The target is a methylated-DNA--protein-cysteine methyltransferase from Bacteroidota, possibly a single domain of it. Enzymes of this family repair DNA by moving an alkyl group from a damaged base onto one of their own cysteines.

Target sequence: MYVKAYFSAPIGWFEITGSELGVRTVHYCDKPGEPLKDLPADHPVAVCVSQLEEYFSGKRQAFEVKLDWSGLPEFQKRVWEELLKIPYGKTVSYSDIAERVGDPAAVRAVGMANRSNPWAVVVPCHRVIGKGGELRGYFYGLDTKMKLLRHENPVRFAEQGELF

The binder is a nanobody, a single antibody domain that makes most of its contacts through three loops, CDR1 to CDR3. Both chains are numbered sequentially, so binder numbers will not match the usual antibody schemes.

Starting binder: QVQLQESGGGLVQAGGSLRLSCAASRSISSFKAMNWYRQPPGMQRELVATIFIGGSTEYADSVKGRFTISRDRARNTVYLQMNSLKPEDTGVYYCNAASWNVETVGLEEYWGQGTQVTVSS

Here is the predicted structure of the unmutated complex.
């Protein structure tokens, strides 16, 4: 049912898993598995790989990828839907997201939902940071989070900048 | 079924060193992150060190500069080198690994049984 494809980004390898129902996961990975098989260009996995290539080459700022949301917890889905609204190169706070999902007290739960995001980059949990600019956490490590932020906004997140 | 087995714990004098090992029953390249936790006597378990799939590492403030997490993919083993040990480092040390389940789209965590580290003053 699921097929896998791999994409090499400047920050490392990504594994994309999905079906005709949509992309199920986008994961940063250590090394590639089997290469992309002969998938139709309109297969959700093939579309996702193509758009990730465009994103990392600087030609794409927003994704138009069919995602497979089936069976996912409702609170997490609400968080991830709000993440999709964060523009390229911008950031919001964890408390901003908690307010947007209708529960301002749920800041910790927002952080946990970010950690469980199935679609790295495509659903931009990396764009959620602390109110003081601190990165807080990222499932793939803070170094990876900084690389994504720097890719999207190199002026704000320059290597010589300390506050992120 | 994933099995994690810690070894290398023991009794050591303050200022001494120990190296913990965590052997995995399957390739550690399949895990998104591997962690060391510790549980001091009478206290809650706390995260000590993480090595992420890409090789970057993160540490609790209390151990920075003294502890180093590393891995050996060929041996499916993660290490915790603990230098300049203090009595406060006493506790049961647990290896933890996380992998992604594509069907449930969730993290599955695996835990070792723990190894005792005792640092005498």
């Amino acid at each position: 049912m699921y097929v896998k494809a791999y994409f090499s980004a400047p920050i490392g390898w990504f594994e994309i898993t999905g079906s005709e129902l949509g992309v199920r996961t986008v994961h940063y990975c250590d090394k590639p598995g089997e290469p992309l098989k002969d998938l139709p260009a309109d297969h959700p996995v093939a579309v996702c790989v193509s758009q990730l290539e465009e994103y990392f080459s600087g030609k794409r700022q927003a994704f138009e990828v069919k995602l497979d949301w089936s069976g996912l917890p409702e609170f997490q889905k609400r968080v991830w839907e709000e993440l999709l609204k964060i523009p390229y190169g911008k950031t919001v706070s964890y408390s901003d997201i908690a307010e947007r999902v209708g529960d301002p007290a749920a800041v910790r739960a927002v952080g946990m939902a970010n950690r469980s995001n199935p679609w790295a980059v495509v659903v931009p949990c990396h764009r959620v940071i602390g109110k003081g600019g601190e990165l807080r956490g990222y499932f793939y490590g803070l170094d990876t989070k900084m690389k994504l932020l720097r890719h999207e906004n190199p002026v704000r997140f320059a290597e010589q900048g300390e506050l992120f | 079924q994933v099995q994690l087995q810690e070894s290398g714990g023991g009794l050591v004098q303050a200022g001494g060193s120990l190296r913990l090992s965590c052997a995995a029953s399957r390739s550690i390249s399949s895990f998104k992150a591997m962690n060391w936790y510790r549980q001091p006597p009478g206290m809650q378990r706390e995260l000590v060190a993480t090595i992420f799939i890409g090789g970057s590492t993160e540490y609790a403030d209390s151990v920075k500069g003294r502890f180093t997490i590393s891995r050996d993919r060929a041996r499916n083993t993660v290490y915790l080198q603990m230098n300049s040990l203090k009595p406060e480092d006493t506790g049961v040390y647990y290896c933890n690994a996380a992998s992604w389940n594509v069907e449930t789209v969730g993290l599955e965590e695996y835990w070792g049984q723990g190894t005792q580290v005792t640092v005498s003053s």

Every effect described below was judged by how a structure prediction model scored the interface; structures and outcomes alike were computed, not measured.

The site on the target combined an aromatic patch (His27, Tyr28, Phe139, Tyr140) with charged residues (Arg24, Asp30, Asp143) and a small nonpolar area at Leu72 and Pro118. In the starting model, the binder's CDR1 and CDR2 lay over Tyr28, Asp30 and the stretch from Phe139 to Leu142. Its CDR3 reached Tyr2, Arg24, His27 and Pro118. From the framework, binder Arg73 formed a salt bridge with target Asp30.

### S56T, E58L, W100E, V105I

The first design made four changes to the starting binder, the first parent. In CDR2, Ser56 sat at the edge of contact with target Tyr140 and Asp143, while the side chain of Glu58 hydrogen-bonded to the backbone of Leu142. In CDR3, Trp100 hydrogen-bonded to His27 and packed against His27, Ser116, Asn117, Pro118 and Phe139. Val105 lay against Arg24, Leu72 and Pro118.

Predicted binding was weaker, and the parent was kept. The model gave no reliable placement for the changed design, so its new contacts are unknown. One likely factor is that glutamate at 100 lacks the broad aromatic surface of tryptophan, but four changes came together and none can be blamed alone.

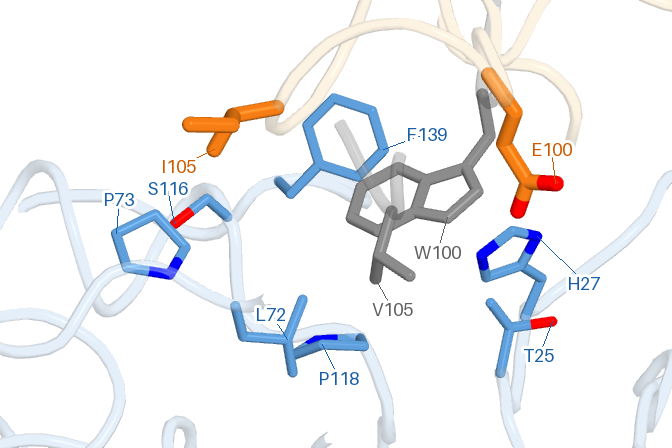
W100E and V105I laid onto the parent's pose, with the old side chains in gray, the new ones in orange and target residues including His27, Leu72, Pro118 and Phe139 in blue. Throughout, dashed lines are the polar contacts of just the one model drawn; a bond that most other predictions lack is treated as absent in the text.

### S29K, E103S, V105I, L107T

This design again started from the original binder. Ser29 in CDR1 just reached target Asp30. In CDR3, Glu103 packed on Tyr2 and its backbone hydrogen-bonded to Arg24, Val105 held its place against Arg24, Leu72 and Pro118, and Leu107 packed on Phe139.

The model expected weaker binding, so the parent stayed. Again the interface could not be placed with confidence. Threonine is smaller and more polar than leucine, which probably suited Phe139 less well, though the other three changes may have mattered as much.

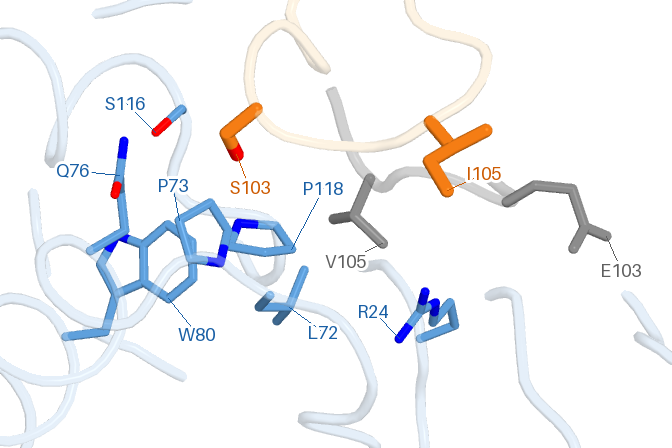
V105I and E103S laid onto the parent's pose, near target Arg24, Leu72 and Pro118.

### K32H

Here a single CDR1 residue changed. Lys32 had packed on target His27 and Phe139.

Predicted binding was stronger, and this design became the parent. His32 kept both contacts, added packing on Tyr140 and hydrogen-bonded to His27, while Trp100 lost its contact with Asn117. An aromatic ring that can also hydrogen-bond probably suits this aromatic patch better than a flexible charged chain. With only one change made, the predicted gain belongs to it.

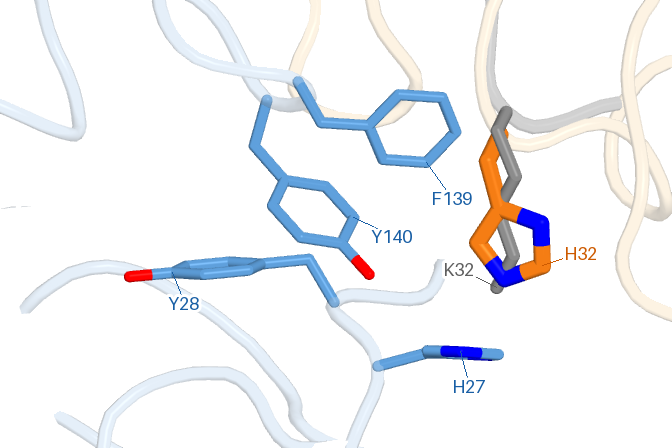
K32H beside target His27, Tyr28, Phe139 and Tyr140.

### F52S, V105L

Phe52, in CDR2, packed on target Phe139, Tyr140 and Gly141. Val105 was still against Arg24, Leu72 and Pro118.

Predicted binding was far weaker, and the parent did not change. No trustworthy pose came out of the model. Serine has neither the size nor the aromatic ring to replace phenylalanine beside Phe139 and Tyr140, a plausible reason for much of the drop, although V105L was never tested separately.

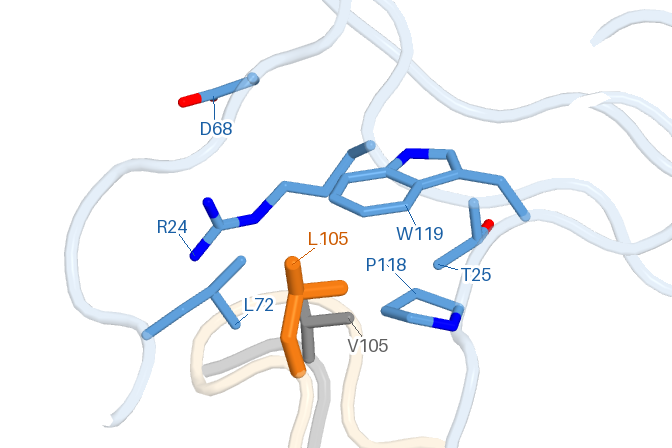
V105L near target Arg24, Leu72 and Pro118.

### I53S, V105I

Ile53, the next residue along CDR2, packed on target Tyr28, Cys29 and Asp30. Val105 was changed alongside it.

This design was predicted to bind more weakly than the parent, which was retained. The new contacts could not be resolved. Serine is smaller and more polar than isoleucine and would be expected to cover Tyr28 and Cys29 less well; the share due to V105I is unknown.

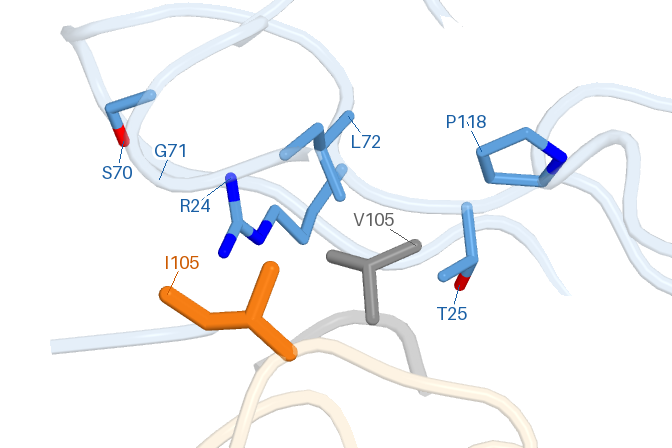
V105I near target Arg24, Leu72 and Pro118.

### A33I, W100H

Ala33 in CDR1 made no steady contact with the target. Trp100 hydrogen-bonded to His27 and packed on His27, Ser116 and Phe139.

The model predicted stronger binding, and both changes were carried forward. Ile33 now packed on Phe139. His100 kept Trp100's packing partners but exchanged the bond to His27 for one from its side chain to the backbone of Arg115. Val102 also came to pack on Arg24. The added nonpolar surface at 33 probably helped, but the two changes were not separated.

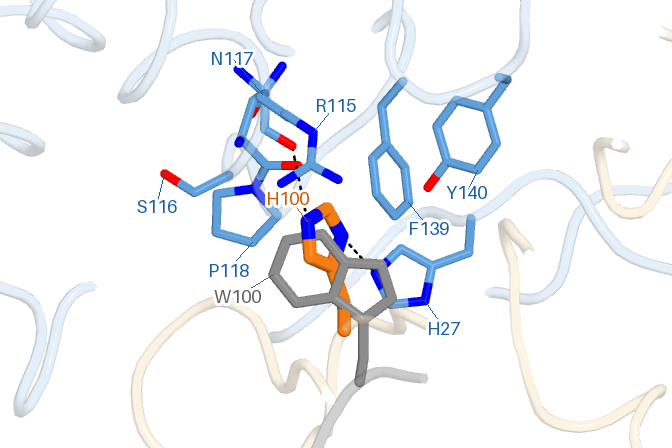
W100H beside target His27, Arg115, Ser116 and Phe139.

### I33L, H100T

Both positions changed again. In the parent, Ile33 packed on Phe139, while His100 packed on His27, Ser116 and Phe139 and bonded to the backbone of Arg115.

Predicted binding was weaker, so the parent held. Leu33 still packed on Phe139. Thr100 hydrogen-bonded to His27 and packed on His27 and Phe139, but lost Ser116 and the bond at Arg115. Threonine's lack of a ring is a reasonable explanation, though I33L may have contributed.

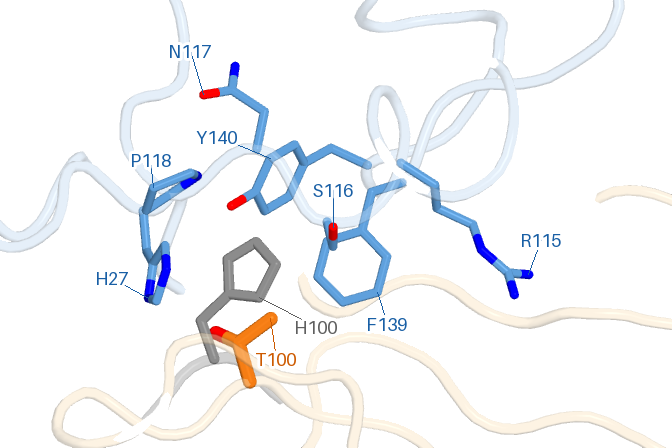
H100T beside target His27, Arg115, Ser116 and Phe139.

### S56L

This design changed only Ser56, which made slight contact with target Asp143.

Predicted binding was far weaker, and the change was dropped. Leu56 touched Asp143 no more than serine had, and Val102 no longer packed on Arg24. A nonpolar side chain is a poor partner for a charged aspartate, but these small shifts do not fully explain so large a predicted loss.

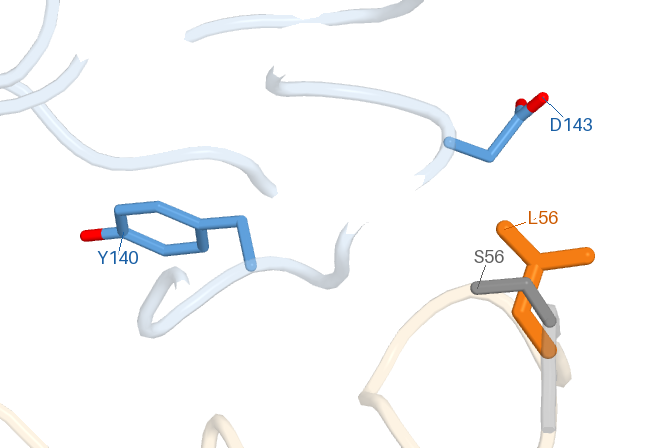
S56L beside target Tyr140 and Asp143.

### A98L, S99T, G106E, L107I

Four CDR3 residues changed. Ala98 grazed target Arg115 and Phe139, Ser99 grazed Phe139, Gly106 made no steady contact, and Leu107 packed on Arg115 and Phe139.

Predicted binding was stronger, and all four changes entered the parent. Ile107 kept its two partners and added Ser116. Leu98 only skimmed Arg115, Thr99 and Glu106 had no steady contact, and Val102 lost its packing on Arg24. Ile107's wider contact may have helped, but the contacts leave the roles of the other three unclear.

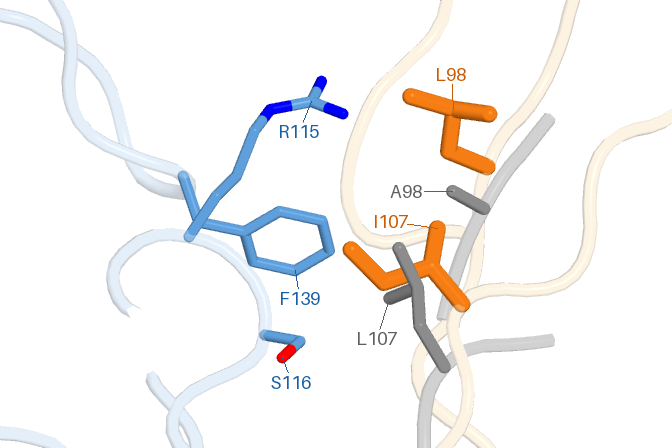
L107I and A98L beside target Arg115, Ser116 and Phe139.

### I53V, V102W

Ile53 packed on target Tyr28 and Cys29, and Val102, in CDR3, packed on Tyr2 and Thr17.

The model expected stronger binding, and this design became the parent. Val53 touched Tyr28, Cys29 and Asp30, while Trp102 packed on Tyr2, Lys4 and Thr17. Two hydrogen bonds disappeared: His100 to His27, and the backbone of Glu103 to Arg24. Tryptophan's larger aromatic surface probably outweighed them, though this design does not divide the credit.

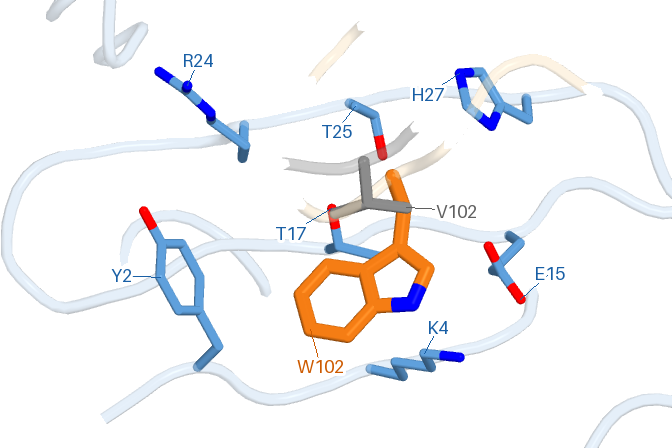
V102W near target Tyr2, Lys4 and Thr17.

### V53I

Position 53 was then changed by itself. Val53 packed on target Tyr28, Cys29 and Asp30.

Predicted binding was weaker, and valine stayed. Ile53 kept Cys29 and Asp30 but lost Tyr28, even as His100 regained a hydrogen bond to His27. The extra carbon may simply have fitted less well here.

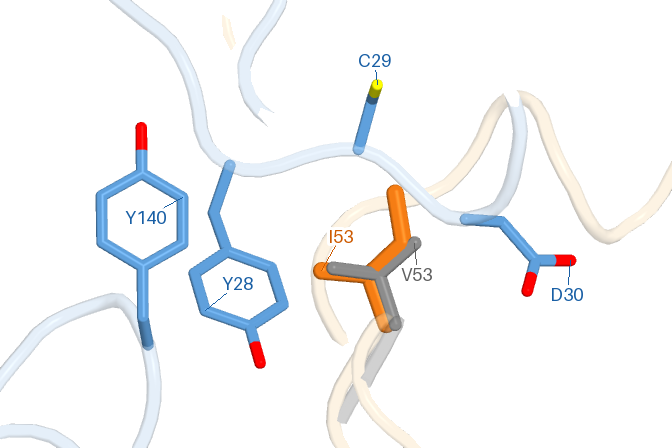
V53I beside target Tyr28, Cys29 and Asp30.

### I33G, V53I, H100F, W102P

In the parent, Ile33 packed on Phe139 and Val53 on Tyr28, Cys29 and Asp30. His100 packed on His27, Ser116 and Phe139, and Trp102 on Tyr2, Lys4 and Thr17.

Predicted binding was far weaker, and the parent remained. Gly33 had no steady contact, whereas Ile53 kept all three partners. Phe100 moved to Thr25, His27 and Pro118, and Pro102 kept only a backbone hydrogen bond to Arg24. New bonds, including a salt bridge from binder Arg71 to Asp30, did not make up the difference. The likeliest reason is the nonpolar and aromatic surface lost at 33 and 102, taken together.

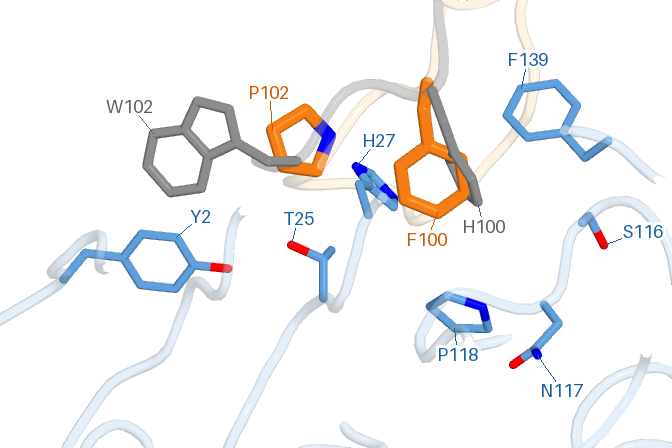
H100F and W102P near target Tyr2, His27, Pro118 and Phe139.

### S56W, E58Y, H100L, W102T

Ser56 packed on target Asp143. Glu58 packed on Leu142 and hydrogen-bonded to its backbone. His100 and Trp102 held their places on the His27 and Tyr2 sides of the site.

The model predicted far weaker binding, and none of the changes was kept. It offered no dependable pose. Threonine at 102 gives up a large aromatic surface, one probable cause among four changes.

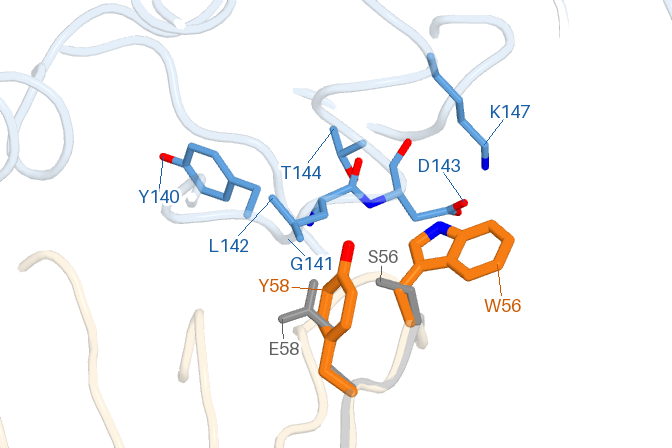
S56W and E58Y laid onto the parent's pose, beside target Tyr140, Leu142 and Asp143.

### G54L

Gly54, at the tip of CDR2, only brushed target Tyr28.

Predicted binding was stronger, and the design became the parent. Leu54 packed on Ile11, Gly12 and Tyr28. His32 now hydrogen-bonded to the backbone of Tyr28, and Arg71 formed a salt bridge with Asp30. Glycine has no side chain to cover this surface, and leucine probably filled that gap. As the only change, it accounts for the predicted gain.

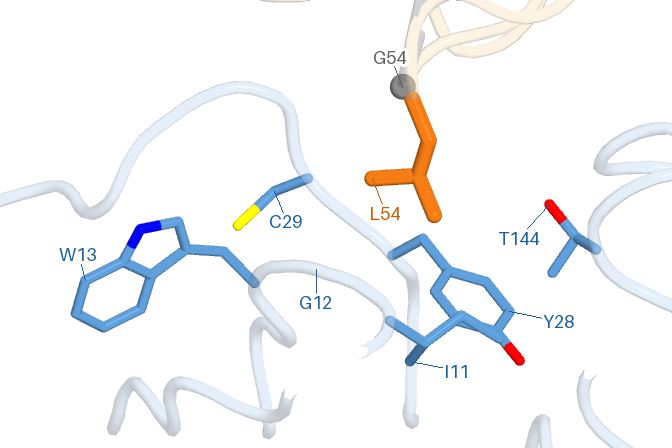
G54L beside target Ile11, Gly12 and Tyr28.

### S29P, S56M, H100P, N101Y

Ser29 hydrogen-bonded to target Asp30 and packed on it, and Ser56 packed on Asp143. His100 bonded to His27 through both backbone and side chain and packed on His27, Ser116 and Phe139. Asn101 lightly touched His27.

Predicted binding was far weaker, and the parent stood. The interface was again left unresolved. Proline at 29 and 100 cannot provide the side-chain hydrogen bonds made by serine and histidine, a likely part of the loss, but the four changes cannot be ranked.

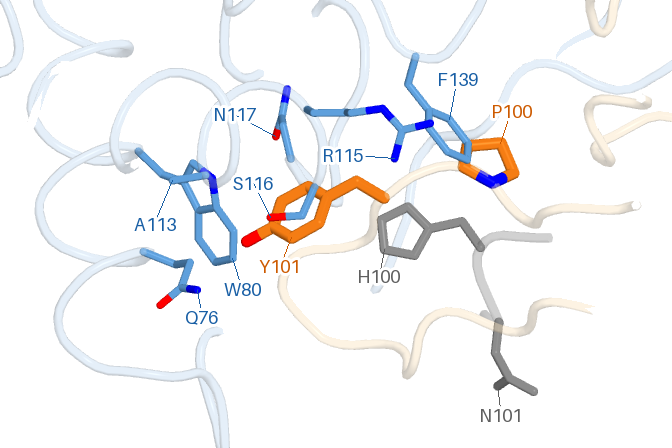
H100P and N101Y laid onto the parent's pose, near target Arg115, Ser116 and Phe139.

### What this target wants from a binder

The best design overall was the one that added G54L, with predicted binding far stronger than that of the starting binder.

Final binder: QVQLQESGGGLVQAGGSLRLSCAASRSISSFHIMNWYRQPPGMQRELVATIFVLGSTEYADSVKGRFTISRDRARNTVYLQMNSLKPEDTGVYYCNALTHNWETVEIEEYWGQGTQVTVSS

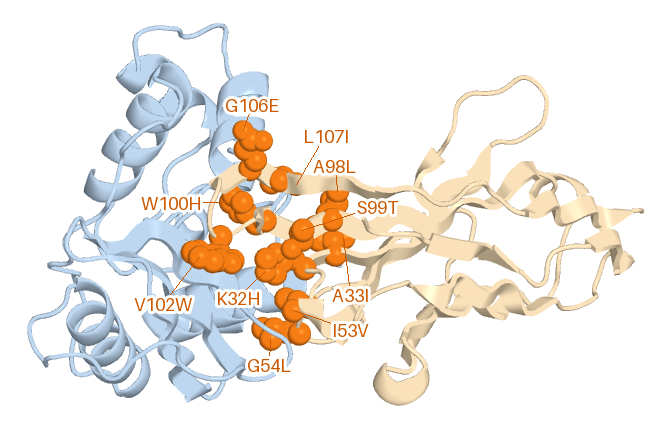
The whole final complex, with the target in pale blue, the binder in pale orange and the side chains that differ from the start as orange spheres.

The predictions favor aromatic and nonpolar side chains over the target's aromatic patch. The clearest evidence comes from single changes: histidine over lysine at 32, leucine over glycine at 54, and valine over isoleucine at 53. Phe52 and Ile33 also cover Phe139, and their replacements appeared only in weaker designs, always alongside other changes.

In CDR3, histidine at 100 and tryptophan at 102 were the favored pair. Glutamate, threonine, phenylalanine, leucine and proline at 100, and proline and threonine at 102, all came in weaker designs, but never alone. Isoleucine at 107 arrived in a stronger group, so its own share is uncertain. Val105 is best left alone for now: isoleucine and leucine there always came with other changes in weaker designs.

Polar and charged contacts matter at the edges. Ser29, Arg71 and Arg73 meet Asp30, and Glu58 holds the backbone of Leu142. Position 56, beside Asp143, should stay a small serine, since leucine alone was predicted to cost a great deal. Above all, the predictions advise against trading the central aromatic side chains for small polar ones, or placing bulky nonpolar ones beside Asp143.